A binder at this site faces a mixed chemical problem: greasy leucine and phenylalanine side chains lie next to acidic and basic ones, on a surface built mostly from helices and a short stretch of strand. It has to cover the nonpolar part without stranding a charge. The target is a VapC family toxin of a type II toxin-antitoxin system from Hymenobacter sp., and the binder is a nanobody. All structures and binding outcomes here are computed predictions, and none comes from an assay.

Target sequence: MSGRFLLDTNIIIAFLGREPAVLAHLTQAEYFAISCITAGELRYGAHNSGRVEANPHRIDELLRDAIVLGYDEQTSDLYARCKINLKRKGRPINENDLWIAATAMQHGLTLVSRDNDFAATDNLSLVRW

Starting nanobody: QVQLVESGGGSVQAGGSLRLSCAASGNTGLLLAMGWFRQGPGKEREGVASIILVDGSTYYTDSVKGRFTISQDNAKNTIYLQMNSLKPEDTAMYFCAGRGFGGLLRNGEESYRYWGRGTQVTVSS

The predicted pose of the binder on its target:
Amino acid sequence: MSGRFLLDTNIIIAFLGREPAVLAHLTQAEYFAISCITAGELRYGAHNSGRVEANPHRIDELLRDAIVLGYDEQTSDLYARCKINLKRKGRPINENDLWIAATAMQHGLTLVSRDNDFAATDNLSLVRW
Amino acid sequence: QVQLVESGGGSVQAGGSLRLSCAASGNTGLLLAMGWFRQGPGKEREGVASIILVDGSTYYTDSVKGRFTISQDNAKNTIYLQMNSLKPEDTAMYFCAGRGFGGLLRNGEESYRYWGRGTQVTVSS
């Protein structure tokens, strides 16, 4: 079944590196997007890295094609609820990951990430590719 | 950006064959799929055939199934359309198209961001 996905930074890097499993999942997806937070991470990583496949020019071209989701007051509410829930569990995650999780929940998207830190997040649809 | 360049169009008698080529250049790593569309005189553009680049899966519109074959050469970033048993109704401008890194909810023409200029195929009776 096709799905509706929000892609984390490591998945985008894997796509640029032509990993066959990631390419196959993307071609079968009904919809996929990235958060503006992930776009920022990609741009920062490109400036900070000498990697040919992820240089600033290649990232700019990818972002031109991509659906990039911003955040608003609903995102901030989901962020706060997610943050307090994880604090109460003793399982805090970094600020960028909180905003990415909130974006996924806001838009009803399944987050695709290779980061185990998301596992403690309630009400987050999560898969690993 | 991705650029798509078609070749192989021309005129042929009904029952004949032609082979179209489409070479992709530029940032071809963004491409997930490629395909062929056509637009006949006074008609809307319609999908003809498509191929998923990673695994080679193909799709054909019913009117060409069994007569046309889409294929790829991964090393050359090129797809082909082998058109056999051509009919006058196959006369059209044929466009190569590429699906980039955009997650769209809808299938068809809207999923394709990159387009070639087209190559004319004319089939006379």

Numbering runs sequentially along each chain, without an antibody scheme. In the starting model, the nanobody's Phe101, in CDR3, lies against target Ile12, Phe15, Phe32, Leu62 and Ala66. CDR1 and CDR2 cover the stretch from target Leu23 to Thr27, while the binder's polar groups meet target Arg18, Glu61 and Asp65. Each variant is compared with the parent sequence, meaning the best design so far.

The combination of p.Asn27Asp, p.Leu32Phe and p.Ile52Leu is predicted to be strongly unfavorable for binding. In the parent, CDR1 Asn27 hydrogen-bonds to target Glu61, CDR1 Leu32 rests on target Leu26, Thr27 and Phe32, and CDR2 Ile52 meets target Thr27. The variant cannot be placed reliably on the target. An aspartate beside Glu61 could be repelled, but the three substitutions cannot be separated here.

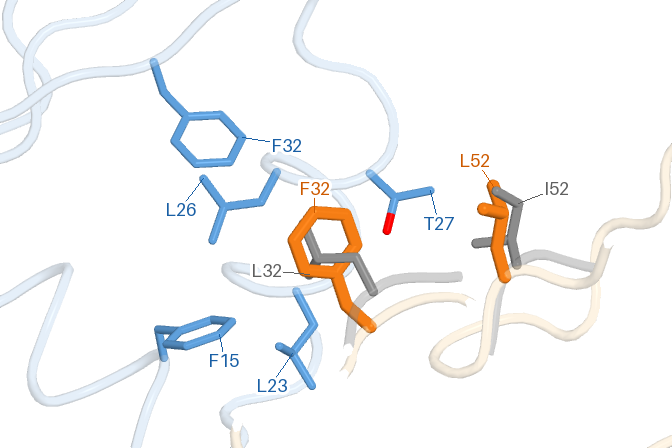
Binder p.Leu32Phe and p.Ile52Leu near target Phe15, Leu26, Thr27 and Phe32, with old side chains gray, new ones orange and target residues blue. In every panel, a dashed line is a polar contact in that particular model; only those that persist from model to model count as bonds in the text.

For p.Gly29Phe, p.Leu32Phe and p.Leu105Phe together, predicted binding holds about level. In CDR1, Phe29 trades the glycine's backbone hydrogen bond to target Arg18 for packing against Leu16 and Arg58. The binder's Phe32 keeps target Leu26 and Phe32, gains Phe15 and gives up Thr27, while CDR3 Phe105 only grazes the target, as the leucine did. Gains and losses may cancel, and the parent stays.

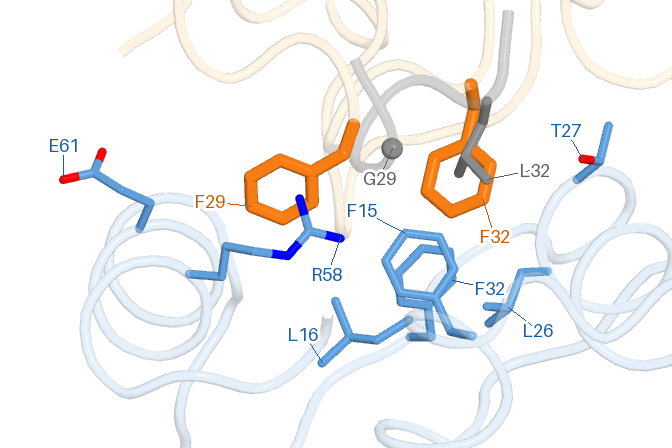
Binder p.Leu32Phe and p.Gly29Phe with target Phe15, Leu16, Leu26, Thr27, Phe32 and Arg58.

Relative to the parent sequence, p.Leu31Gln seems to disfavor complex formation in the model. This CDR1 leucine only brushes target Arg18, and glutamine finds no lasting partner. The backbone hydrogen bond from binder Phe101 to target Asp65 also disappears, although binder Leu30 gains target Phe15. Leu31 may help shape the loop, since its direct contact explains little.

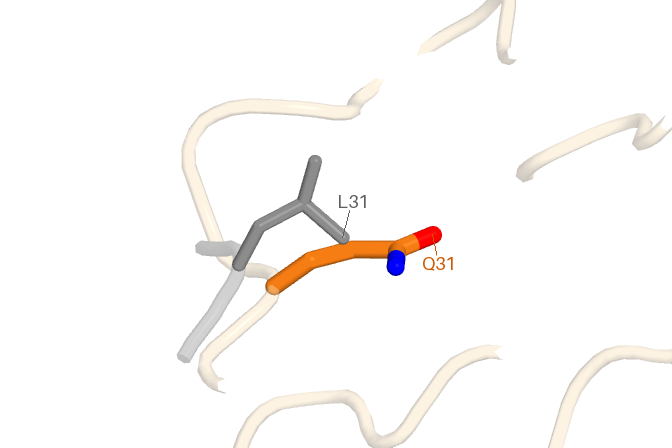
Binder p.Leu31Gln, with no target residue near enough to be drawn.

With p.Leu32Met, the modelled complex seems more loosely bound. Methionine keeps the leucine's contacts with target Leu26, Thr27 and Phe32 and even adds Phe15, so the contacts alone do not account for the loss. A flexible, unbranched chain may cost more to order than a compact leucine.

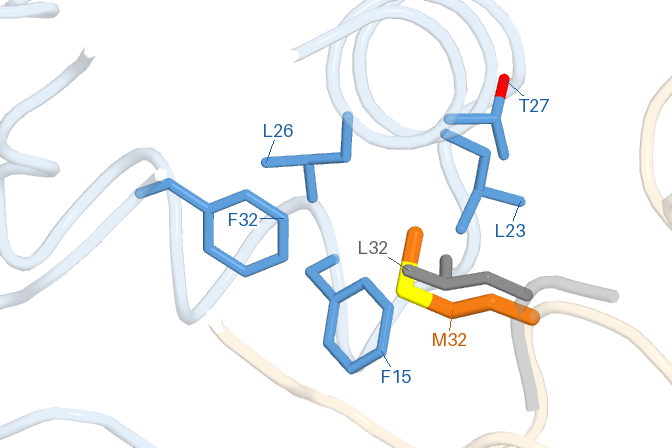
Binder p.Leu32Met among target Phe15, Leu23, Leu26, Thr27 and Phe32.

Combining p.Leu32Arg, p.Gly103Phe and p.Arg113Tyr is predicted to be highly unfavorable, and no dependable pose emerges. The variant puts a charge where Leu32 meets a largely nonpolar patch, and a ring where CDR3 Gly103 skims target Tyr31, Phe32 and Ile67. It also removes the CDR3 arginine that hydrogen-bonds to the backbone of target Asp65. Any of these could contribute.

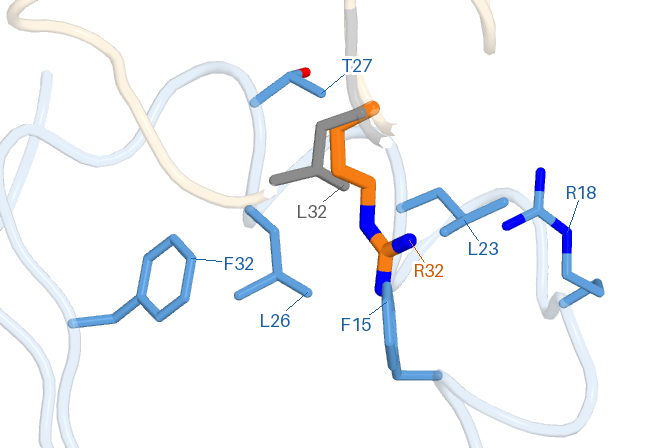
Binder p.Leu32Arg, laid onto the earlier design's pose, near target Phe15, Leu26, Thr27 and Phe32.

When p.Leu32Phe is made alone, predicted binding worsens sharply. The leucine's seat on target Leu26, Thr27 and Phe32 gives way to no trustworthy arrangement at all. The ring may be awkward in this space, yet it is tolerated alongside p.Gly29Phe and p.Leu105Phe, so its cost evidently depends on the surrounding loops.

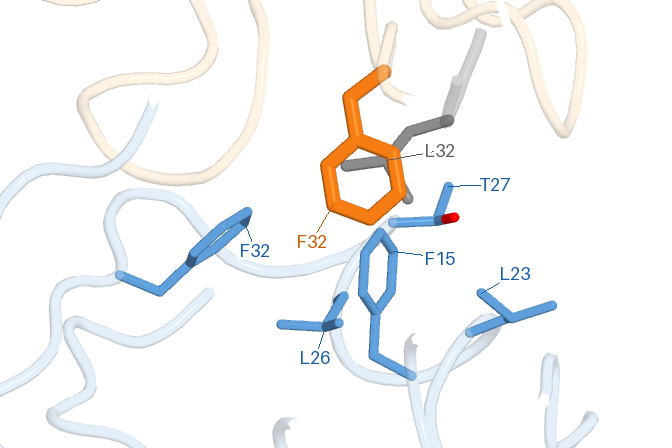
Binder p.Leu32Phe beside target Phe15, Leu23, Leu26, Thr27 and Phe32.

Compared with the parent, p.Tyr114Arg seems to leave predicted complex formation about unchanged. The CDR3 tyrosine packs and hydrogen-bonds against target Asp65, whereas arginine forms salt bridges with Glu61 and Asp65. It also approaches the like charge of target Arg64, and binder Phe101 loses its backbone bond to Asp65. These costs may offset the ion pairs and the contacts gained elsewhere, and tyrosine stays.

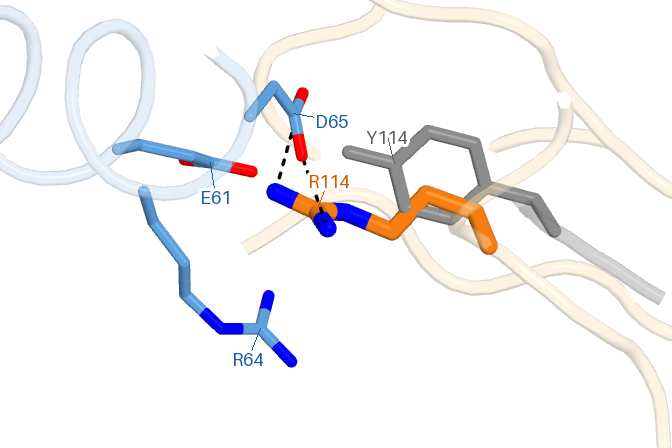
Binder p.Tyr114Arg with target Glu61, Arg64 and Asp65.

With p.Leu30Gln, the complex is expected to be far more loosely bound. In CDR1, Leu30 lies against target Glu61 and Leu62. Glutamine keeps Glu61 and adds a hydrogen bond to Asp65, but lets go of Leu62. An amide must shed water to enter an interface, and the new bond probably cannot repay both that and the lost nonpolar packing.

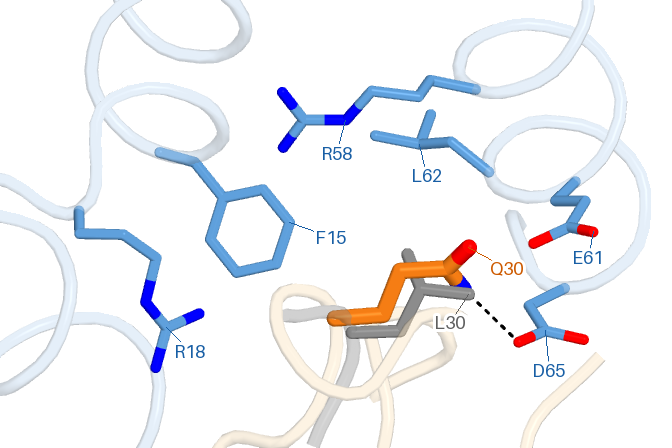
Binder p.Leu30Gln near target Phe15, Arg58, Glu61, Leu62 and Asp65.

The substitution p.Val54His is predicted to be favorable. In CDR2, valine touches target Leu23 and Ala24, and histidine keeps both while extending to Thr27. The longer, flat side chain plausibly covers more of this helix, with a polarity that suits a neighboring threonine. This variant becomes the parent sequence.

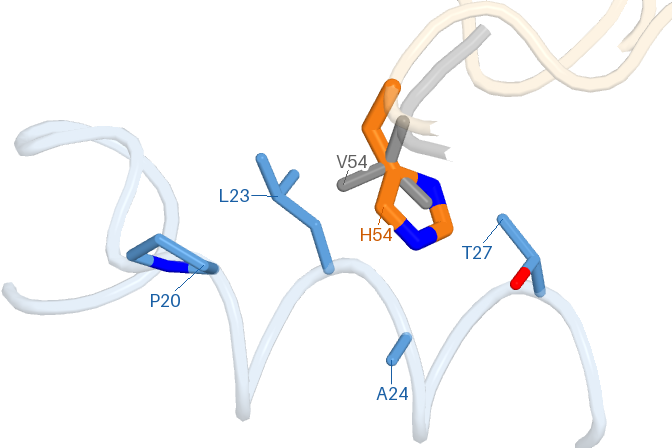
Binder p.Val54His against target Pro20, Leu23, Ala24 and Thr27.

For p.Arg106Pro, computed binding holds roughly steady. This CDR3 arginine makes only glancing contact with target Gln28, and proline is similarly marginal near Glu30. Binder Gly103 gains a main-chain hydrogen bond with target Phe32, with no evident net benefit. The position seems peripheral in this parent, and arginine is retained.

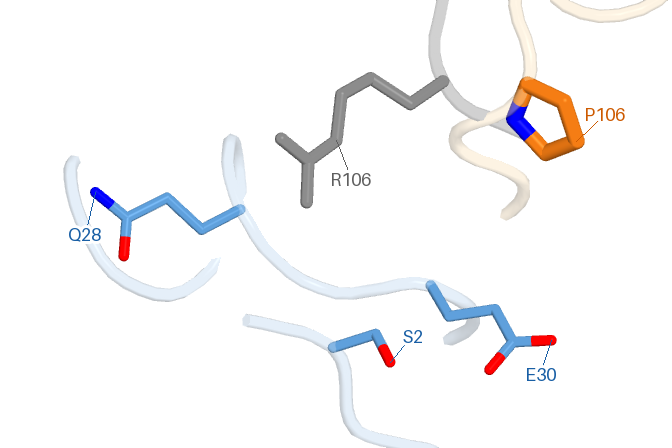
Binder p.Arg106Pro near target Ser2, Gln28 and Glu30.

Relative to the parent, p.Leu32His with p.Gly100Ala and p.Arg113Lys is predicted to disfavor complex formation heavily, leaving the pose undetermined. Histidine brings polarity to the patch around target Leu26 and Phe32, and alanine adds a methyl where CDR3 Gly100 skirts target Asp65. Lysine keeps the charge of Arg113, which in this parent pairs with Asp65 and bonds to the backbone of target Arg64, but has a different hydrogen-bonding geometry. No single cause can be assigned from this variant.

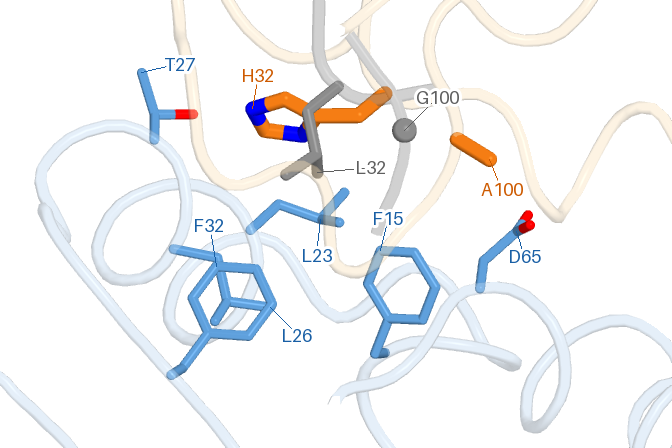
Binder p.Leu32His and p.Gly100Ala with target Phe15, Leu26, Thr27, Phe32 and Asp65.

With p.Leu32His alone, the modelled complex seems much more loosely bound. Again no credible pose replaces the leucine's packing on target Leu26, Thr27 and Phe32, so this substitution is enough to produce a loss like the preceding one. Burying imidazole nitrogens without partners is a likely penalty, and ring shape may add to it.

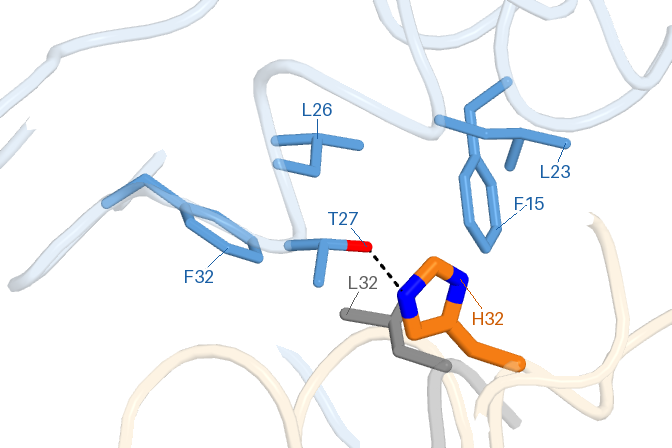
Binder p.Leu32His among target Phe15, Leu23, Leu26, Thr27 and Phe32.

The substitution p.His54Ala is predicted to be very unfavorable. Alanine keeps target Leu23 but no longer reaches Ala24 or Thr27. The effects spread: binder Leu32 exchanges target Thr27 for Phe15, and binder Phe101 and Tyr114 each lose an interaction with target Asp65. Alanine, valine and histidine together suggest that reach along this helix helps seat the whole nanobody.

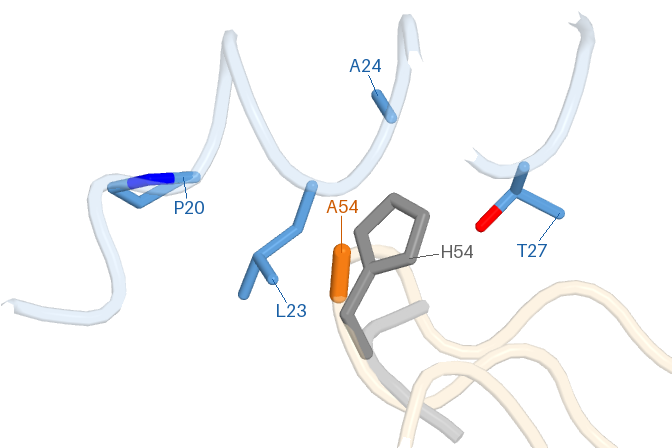
Binder p.His54Ala beside target Pro20, Leu23, Ala24 and Thr27.

For the CDR3 set p.Phe101Leu, p.Leu105Ser and p.Arg113Gly, predicted binding improves. Leu101 gives up target Ile12 and Ala66 but retains Phe15, Leu26, Phe32, Leu62 and the backbone bond to Asp65. Ser105 replaces packing on target Glu30 with a main-chain hydrogen bond to it, while Gly113 forfeits the arginine's salt bridge to Asp65. Binder Tyr114 loses its hydrogen bond to Asp65, but binder Val2 and Leu31 gain backbone bonds to target Glu61 and Arg18, respectively. Smaller side chains may let the main chain settle closer, although the credit belongs to the set, which becomes the parent sequence.

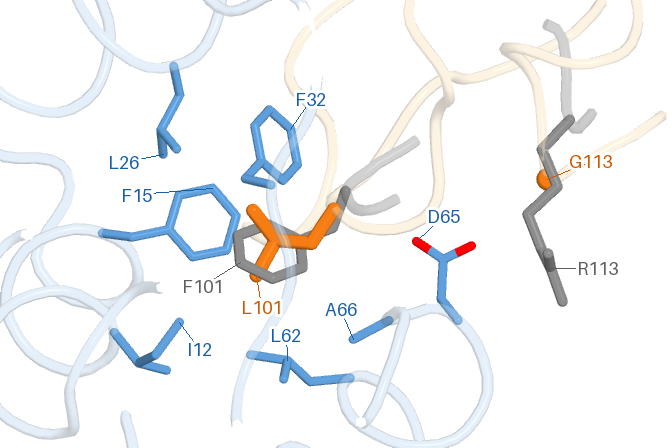
Binder p.Phe101Leu and p.Arg113Gly with target Ile12, Phe15, Leu26, Phe32, Leu62 and Asp65.

Relative to that parent, p.Gly102Arg seems to favor complex formation in the model. The CDR3 glycine offers target Asp65 only a backbone hydrogen bond. Arginine preserves it, lies along the aspartate and forms a salt bridge, while binder Tyr114 gains a hydrogen bond to target Glu61. The benefit plausibly comes from giving Asp65 a charged partner again after the removal of Arg113. The substitution is carried forward.

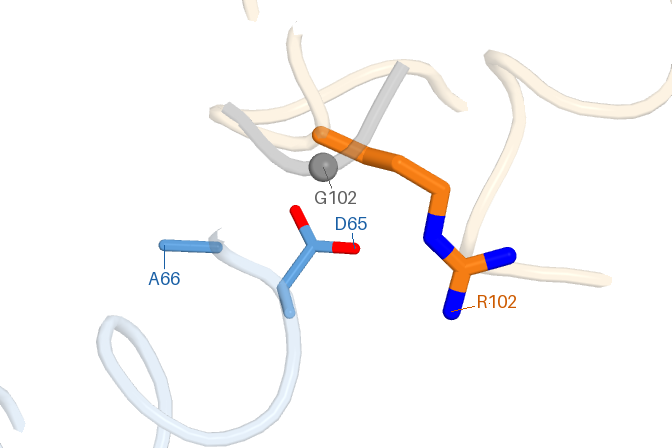
Binder p.Gly102Arg next to target Asp65 and Ala66.

With p.Leu32Met, p.Leu101Trp and p.Gly103Phe, the complex is predicted to be far more loosely bound. Met32 keeps the leucine's partners, and Trp101 reaches target Leu7 and Ile12 while leaving Leu26. Phe103 packs against target Phe32 in place of the glycine's main-chain hydrogen bond. Binder Val2, Leu30 and Leu104 lose contacts with target Glu61, Arg58 and Ile67, respectively. The added bulk may pry the surfaces apart, but methionine is already unfavorable alone in an earlier parent, so neither ring can be singled out.

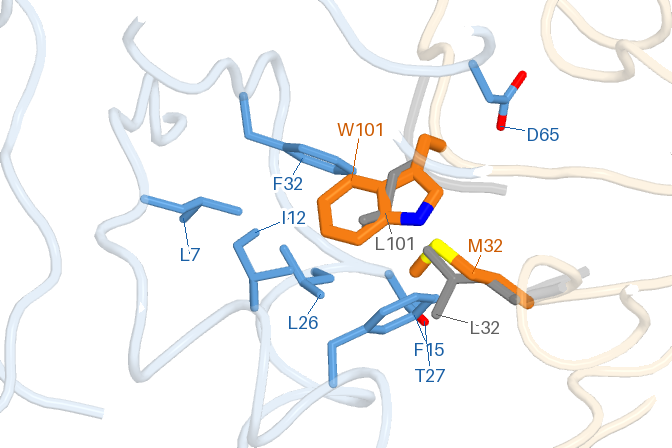
Binder p.Leu101Trp and p.Leu32Met near target Leu7, Ile12, Phe15, Leu26, Thr27 and Phe32.

The best design overall carries p.Val54His, p.Phe101Leu, p.Gly102Arg, p.Leu105Ser and p.Arg113Gly. It is predicted to bind far better than the starting nanobody, and its interface is modelled with confidence.

Final nanobody: QVQLVESGGGSVQAGGSLRLSCAASGNTGLLLAMGWFRQGPGKEREGVASIILHDGSTYYTDSVKGRFTISQDNAKNTIYLQMNSLKPEDTAMYFCAGRGLRGLSRNGEESYGYWGRGTQVTVSS

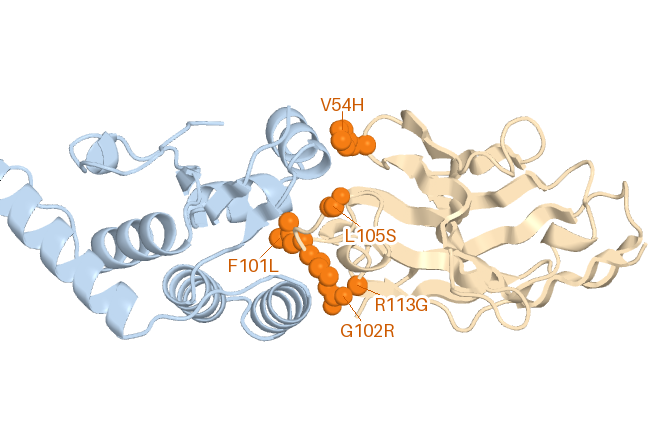
The whole final complex, with the target pale blue, the binder pale orange and side chains that differ from the start as orange spheres.

For this target, the predictions favor compact aliphatic side chains on the patch formed by Phe15, Leu26, Phe32 and Leu62. Leucine is preferred at binder positions 30 and 32, with Leu31 apparently supporting the loop. Leucine also serves at 101, though it is tested only in combination. Position 54 benefits from the reach of histidine along the Leu23 helix, even though only its Leu23 contact persists in the final model.

Around that patch, the models favor arginine at binder position 102 facing target Asp65, and polar partners such as binder Asn27 and Tyr114 for target Glu61. They also retain main-chain hydrogen bonds from CDR1 to target Arg18 and from binder Gly103 to target Phe32. They argue against glutamine at binder 30 or 31, a lone swap of Leu32 for methionine or a ring, and trimming 54 to alanine. Added bulk at 101 and 103 is suspect, and a positive charge near target Arg64 brings no predicted net gain.